Researcher: The target is a TPR-repeat protein from the Parcubacteria group, possibly just one domain of it: MEHESTKEAIALNDKGNALYQLGNYQEAIKAYNEALKIDPKSVIVLNNKGNALRRMCCYMEMLEVCVEVINIDENNETARRNMAIAMPHLT

The starting minibinder is: SEEEAKEVQEAFEEAEELLEAGEFKEAVEILKDLLDRVRTPEQKKEARRLAKLLLKVFKEQAAAEAAQ

This is the structural model for those sequences.
């Protein structure tokens, strides 16, 4: 049961990554959101979503994702770097 | 070092005061510098707390503007 849900979350994340590589950032975010419905605390998927939000200049949402990541993994360097990128755009 | 830890703590306090005063650009610049300098679990916890406060302030500002 959970093993099958884990495979589904991975497949949705892989779909998001493929869309991201094509430059389809909005569709990538949709796929990442589907993966997060299954695995809400996936640091990998959250960071991937944050990267797509950055490419779309969605800085408030990007910061929200980064804060969620550091709540899960306080040592996450990607989230810290992404916060530093997002914060100046919101002033 | 202990001097660096004191400087980091003072910078966190300054950033929080600036946020409370509505000086968001200045607070953000301090927090950006701090994110590269935090080392201890205590400093990382403080950085996380301040990032949450910043997010809350930005959301409140956006909500207030939408209500105008």

Modeller: Every structure and outcome here is predicted, and none comes from a binding measurement.

Researcher: The binder's Leu31, in helix 2, rests against the target's Met87. How does L31F fare compared with the starting design?

Modeller: It is predicted to fare far better, and it is carried forward. Phe31 still meets Met87, so the gain probably comes from a fuller fit, with a broad aromatic ring lying against the flexible, sulfur-containing side chain.

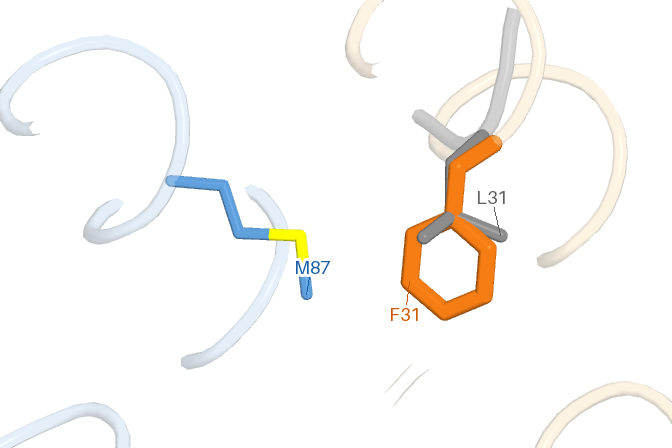
L31F beside target Met87, with the old side chain in gray, the new one in orange and the target in blue. Dashes in these pictures mark polar contacts in a single prediction; some don't hold up in repeat predictions, and the text doesn't count them.

Researcher: In helix 3, the binder's Phe58 sits among the target's Met60, Leu63, Leu90 and Thr91. Is F58L positive, negative or null for affinity?

Modeller: Strongly negative, by prediction. The variant has no reliable placement on the target. In this design, the smaller leucine may leave that mostly nonpolar patch poorly filled.

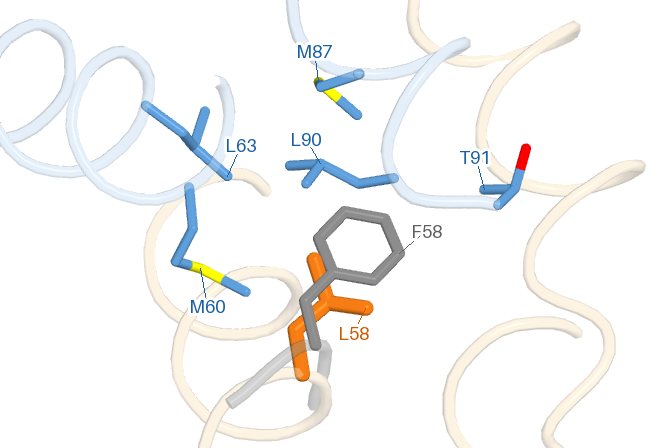
F58L with target Met60, Leu63, Met87, Leu90 and Thr91.

Researcher: The binder's Leu35 touches the target's Arg80 and Met83, and its Leu54 touches target Met87. Is L35E+L54W a favorable change?

Modeller: No, it is predicted to be very unfavorable, and no dependable complex emerges. Glutamate may bury a charge beside Met83, or tryptophan may crowd Met87, but the two effects cannot be separated.

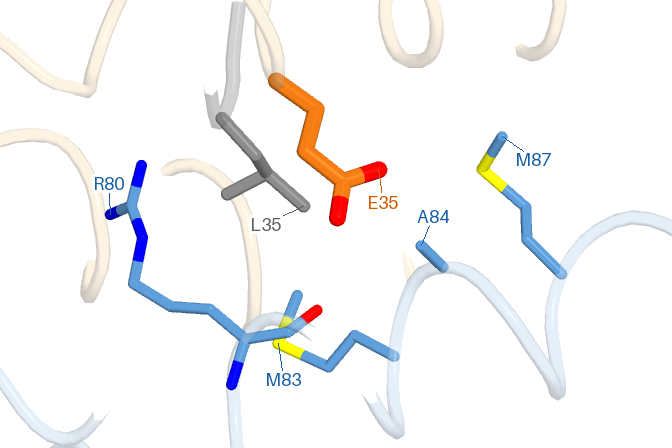
L35E with target Arg80, Met83, Ala84 and Met87.

Researcher: Binder Lys32 lies against target Ala84, while binder Arg48 touches target Ile70 and forms a salt bridge with Glu74. Weaker or stronger with K32V+R48K?

Modeller: Stronger in the prediction, so both substitutions are kept. Val32 reaches the target's Pro88 as well as Ala84, and Lys48 preserves the arginine's contacts. Binder Leu35 also gains target Ala84, and binder Ala51 gains target Met83. A compact nonpolar valine may let the helices settle closer, though either substitution could be responsible.

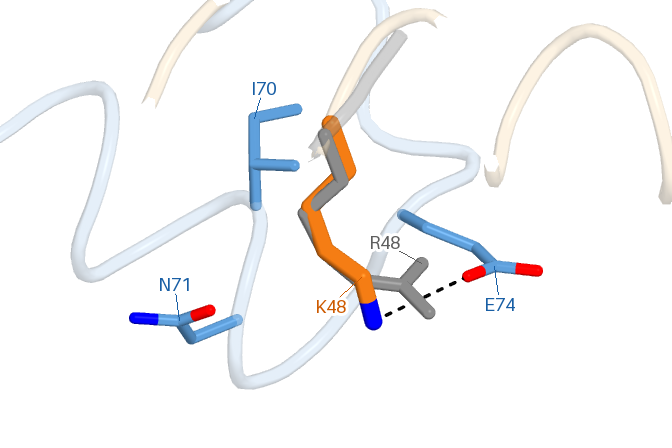
R48K with target Ile70, Asn71 and Glu74.

Researcher: Glu26, in the binder's helix 2, has no lasting contact with the target. How does E26D compare with the best design so far?

Modeller: It is expected to fare about equally, and it is not kept. Aspartate makes no lasting contact either, so shortening this side chain while keeping its charge probably matters little.

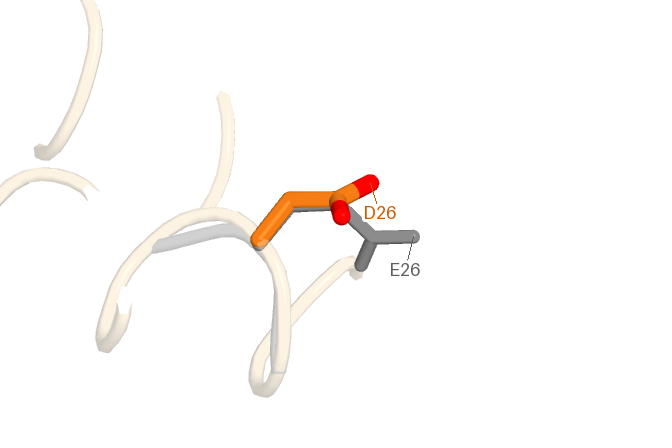
E26D, with no target residue near enough to be drawn.

Researcher: Binder Phe24 grazes target Thr91, Val32 covers the target's Ala84 and Pro88, and binder Leu54 meets target Met87. How would you rate F24K+V32K+L54G for affinity?

Modeller: Negative, as computed. Lys24 rests on Thr91 and Lys32 keeps the valine's partners, but Gly54 loses Met87. Glycine removes a nonpolar side chain and tends to loosen helices, making it a plausible cause, although it is not tested alone.

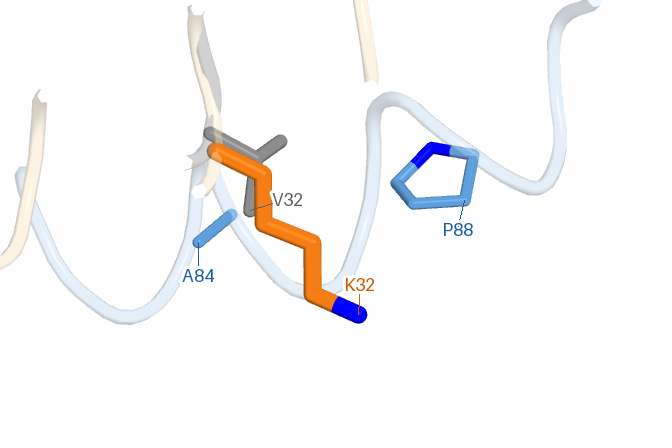
V32K with target Ala84 and Pro88.

Researcher: The binder's Lys25 touches target Thr91, which also adjoins binder Phe58, along with the target's Met60, Leu63 and Leu90. Is K25T+F58Y favorable for binding?

Modeller: No, the prediction is highly unfavorable, with no trustworthy arrangement of the two chains. Tyrosine's hydroxyl may be hard to accommodate in so greasy a patch, and threonine, a poor helix former, could contribute too.

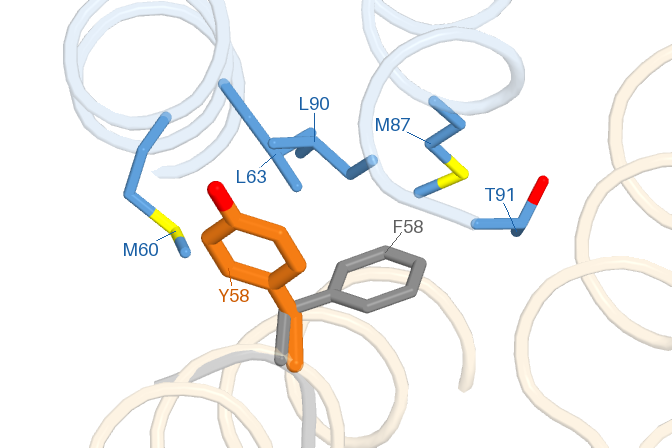
F58Y laid onto the earlier design's pose, with target Met60, Leu63, Met87, Leu90 and Thr91.

Researcher: Lys59, in the binder's helix 3, forms a salt bridge with target Glu64. Is binding weaker or stronger with K59R?

Modeller: Neither, as modelled, so lysine stays. Arginine keeps the salt bridge and also lies against Glu64, suggesting that either positive side chain serves.

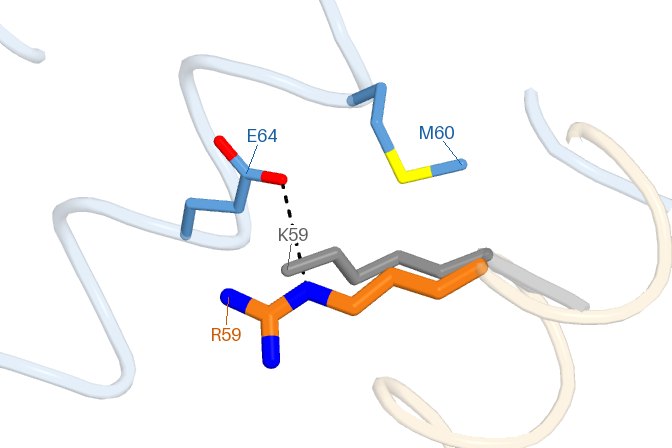
K59R with target Met60 and Glu64.

Researcher: Binder Val32 contacts the target's Ala84 and Pro88, binder Leu35 contacts its Arg80, Met83 and Ala84, and binder Ala62 just brushes its Met60. How does V32Y+L35K+A62M fare?

Modeller: Far worse in the prediction, and its position on the target is uncertain. Tyrosine may be too large for the close approach to Ala84, and lysine puts a charge where leucine made nonpolar contacts. No single substitution can be blamed.

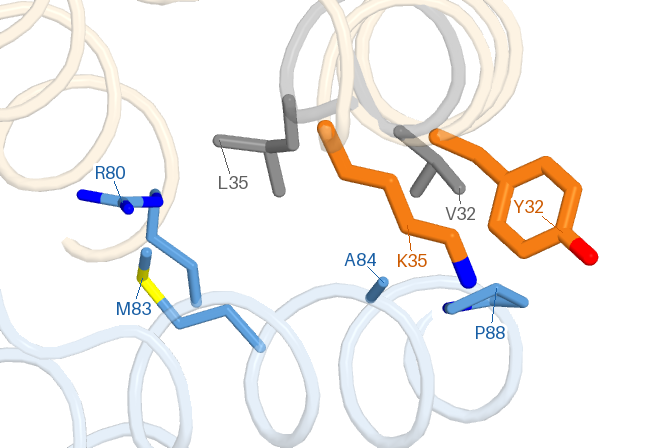
L35K and V32Y laid onto the earlier design's pose, with target Arg80, Met83, Ala84 and Pro88.

Researcher: K59L replaces the binder lysine that pairs with target Glu64. Positive, negative or null?

Modeller: Strongly negative for predicted affinity, with no well-defined complex. Leucine cannot form the salt bridge. Since arginine is tolerated here, the positive charge is probably what counts.

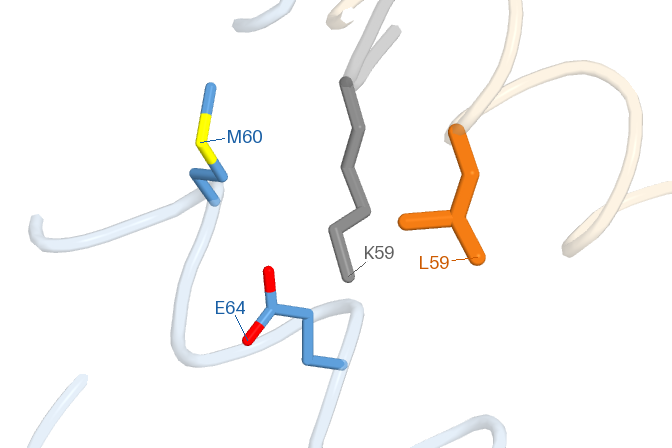
K59L with target Met60 and Glu64.

Researcher: F58L comes up again, now with Val32 and Lys48 in the binder. The ring still contacts the target's Met60, Leu63, Leu90 and Thr91. Is the substitution favorable here?

Modeller: No, it is computed to be very unfavorable. Leu58 touches target Met87 instead of that patch. Binder Phe31 trades Met87 for target Met83, and the binder's Val28 and Val32 lose target Pro88. Binder Asp36 gains a salt bridge to target Arg80, and binder Lys44 meets target Glu74. The whole binder seems to shift into a poorer fit.

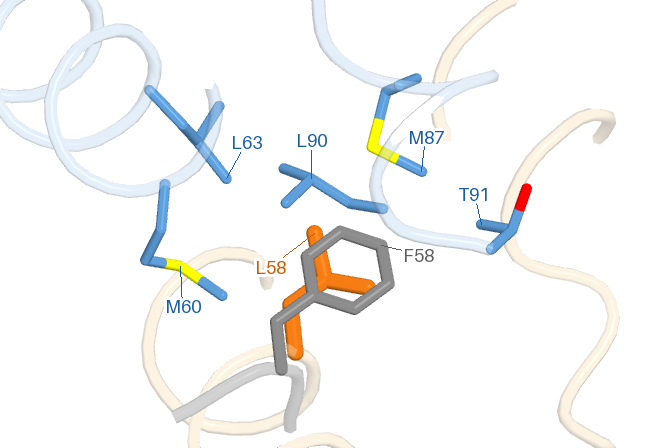
F58L with target Met60, Leu63, Met87, Leu90 and Thr91.

Researcher: Binder Lys48 touches target Ile70 and pairs with Glu74, while binder Leu55 nestles against the target's Leu63, Glu64 and Val67. Weaker or stronger with K48R+L55F?

Modeller: Much weaker, by prediction, and the binder cannot be placed with confidence. Arg48 makes the same contacts as lysine in an earlier design, so suspicion falls more on Phe55, whose rigid ring may not fit the leucine's space.

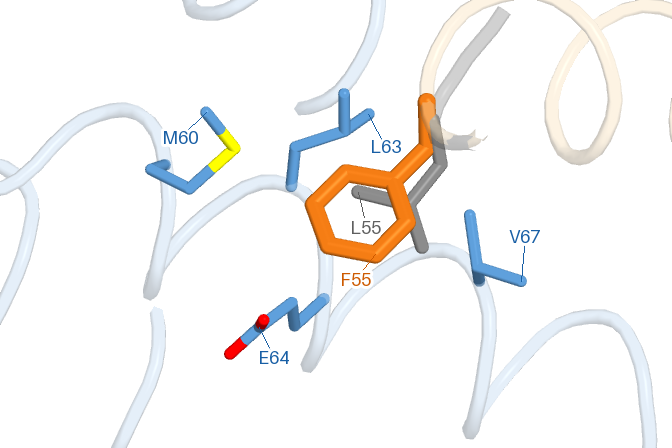
L55F laid onto the earlier design's pose, with target Met60, Leu63, Glu64 and Val67.

Researcher: Lys44, early in the binder's helix 3, hydrogen-bonds to target Asn75 and lies near the target's positive Arg80. How does K44L compare with the best design so far?

Modeller: It is predicted to fare better, and it is carried forward. Leu44 gives up the hydrogen bond but lies against the target's Glu74 and Asn75. Relief of the repulsion from Arg80, together with that packing, probably outweighs the loss.

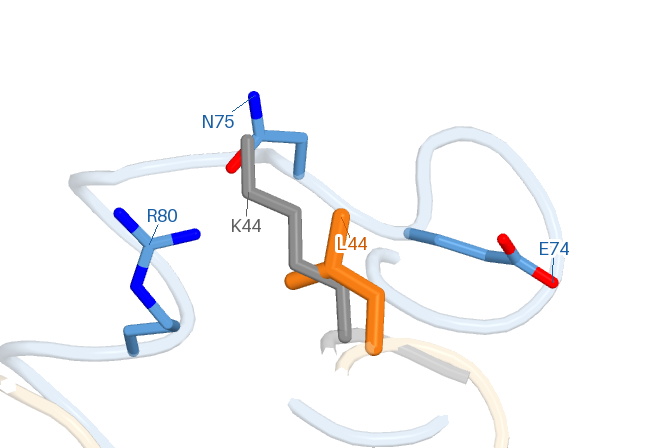
K44L with target Glu74, Asn75 and Arg80.

Researcher: Binder Lys25 now skims target Thr91, binder Phe31 rests on target Met87, and binder Lys59 touches and pairs with target Glu64. How do you rate K25T+F31W+K59Y?

Modeller: Strongly negative for expected affinity, with no reliable bound structure. Losing the charge at position 59 could be enough, judging by K59L. The bulkier tryptophan and the threonine may add to the damage.

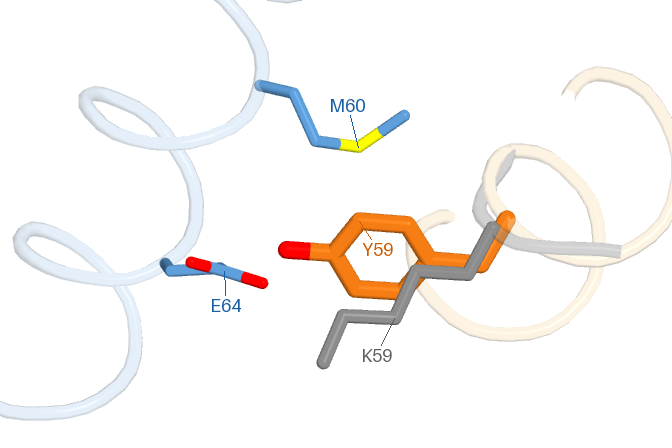
K59Y laid onto the earlier design's pose, with target Met60 and Glu64.

Researcher: The binder's Leu44 lies against the target's Glu74 and Asn75, and its Ala62 only just reaches target Met60. Is L44K+A62Q a favorable change?

Modeller: No, it is modelled as very unfavorable. Lys44 keeps both neighbors and regains the hydrogen bond to Asn75, while Gln62 grazes target Glu64. The binder's Val28 and Val32 lose target Pro88, and its Leu35 loses target Ala84, though binder Phe31 gains target Met83 and binder Asp36 pairs with target Arg80. Restoring lysine presumably undoes the earlier gain, and glutamine may share in the apparent shift.

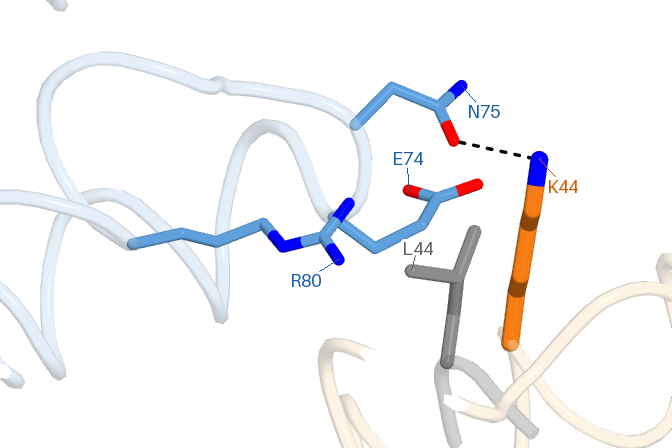
L44K with target Glu74, Asn75 and Arg80.

Researcher: L44R+K52R+K59E changes that same leucine, along with binder Lys52, which touches target Val67 and hydrogen-bonds to Asn71, and binder Lys59, the partner of target Glu64. Weaker or stronger?

Modeller: Much weaker in the prediction, and no convincing placement appears. Glu59 would face another negative charge, and Arg44 would return a positive one near target Arg80. Either repulsion could matter, and the effect of Arg52 is unresolved.

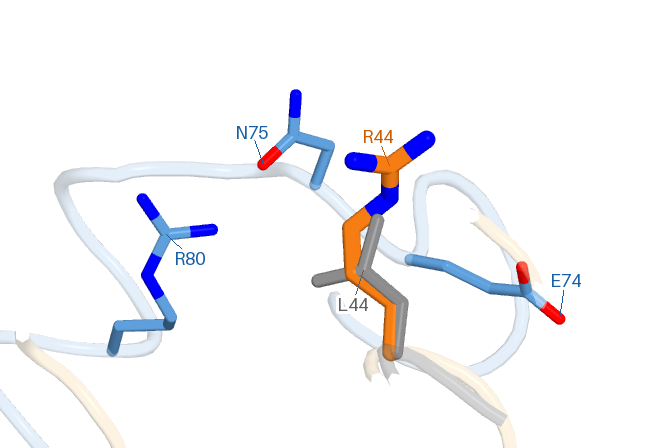
L44R laid onto the earlier design's pose, with target Glu74, Asn75 and Arg80.

Researcher: Leu19, in the binder's helix 1, has no persistent target contact. Binder Phe24 brushes target Thr91, and binder Phe58 sits among the target's Met60, Leu63, Leu90 and Thr91. How does L19I+F24L+F58L fare?

Modeller: It is predicted to fare better, and all three substitutions are kept. Ile19 stays off the target, Leu24 still brushes Thr91, and Leu58 rests on Leu90. Binder Lys52 now also lies against target Asn71, and binder Lys59 against Met60. The contacts do not fully explain this, given that F58L alone does badly twice. Changes at 19 and 24 may repack the binder to suit Leu58, or Leu44, absent from those variants, may help.

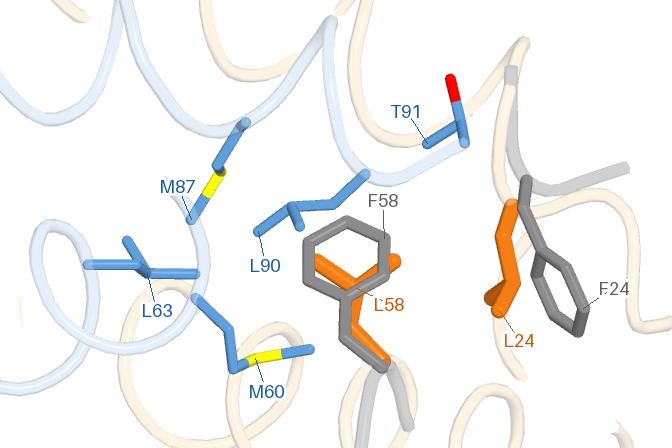
F58L and F24L with target Met60, Leu63, Met87, Leu90 and Thr91.

Researcher: Pro41, at the start of the binder's helix 3, makes only glancing contact with target Glu74. Is P41S positive, negative or null?

Modeller: Null, by prediction, so proline stays. Serine's contact with Glu74 is just as faint, which suggests that the position contributes little to the interface.

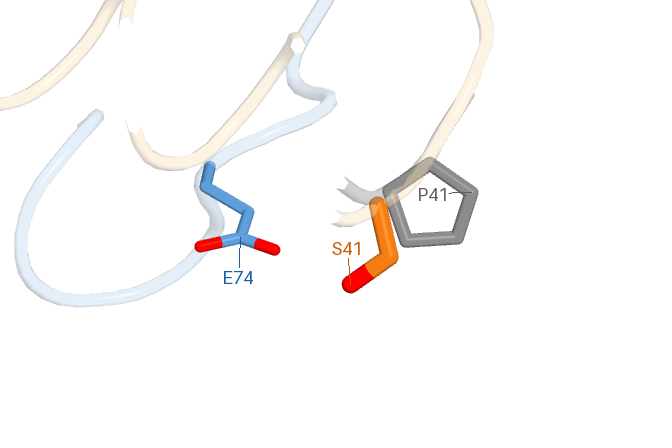
P41S with target Glu74.

Researcher: Which design is best overall?

Modeller: The one carrying L19I+F24L+L31F+K32V+K44L+R48K+F58L. It is predicted to bind far better than the start, and its interface is modelled with confidence. Its sequence is: SEEEAKEVQEAFEEAEELIEAGELKEAVEIFVDLLDRVRTPEQLKEAKRLAKLLLKVLKEQAAAEAAQ

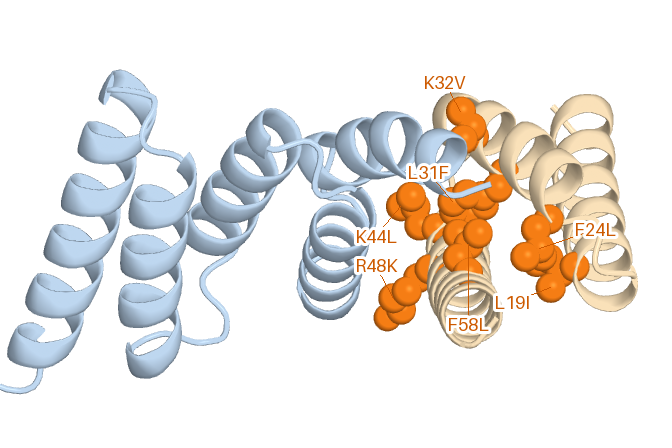
The whole final complex, with the target in pale blue, the binder in pale orange and the side chains that differ from the start as orange spheres.

Researcher: What does this target want from a binder?

Modeller: The predictions favor a nonpolar face over the target's Met83, Ala84, Met87 and Pro88, supplied by the binder's Val28, Phe31, Val32, Leu35, Ala51 and Leu54. Phenylalanine at 31 is the clearest single gain, while the evidence for valine at 32 comes only from combined substitutions. Binder Leu55 covers the target's Leu63 and Val67. Position 58 suits a hydrophobic residue near target Leu90, with leucine favored over phenylalanine only in the design that also has Ile19, Leu24 and Leu44.

Around that face, they favor lysine or arginine at binder position 59 for target Glu64, and uncharged leucine over lysine at 44, near target Arg80. The best design also keeps a salt bridge from Lys48 to target Glu74 and a hydrogen bond from Lys52 to target Asn71. Binder positions 26 and 41 tolerate the substitutions tried.

They argue against removing the positive charge at 59 or shrinking Phe58 on its own. Less certainly, because these substitutions come with others, they disfavor a charge at 35, glycine at 54, tyrosine at 58, longer side chains at 62, and bulkier aromatic residues at 31, 32, 54 or 55.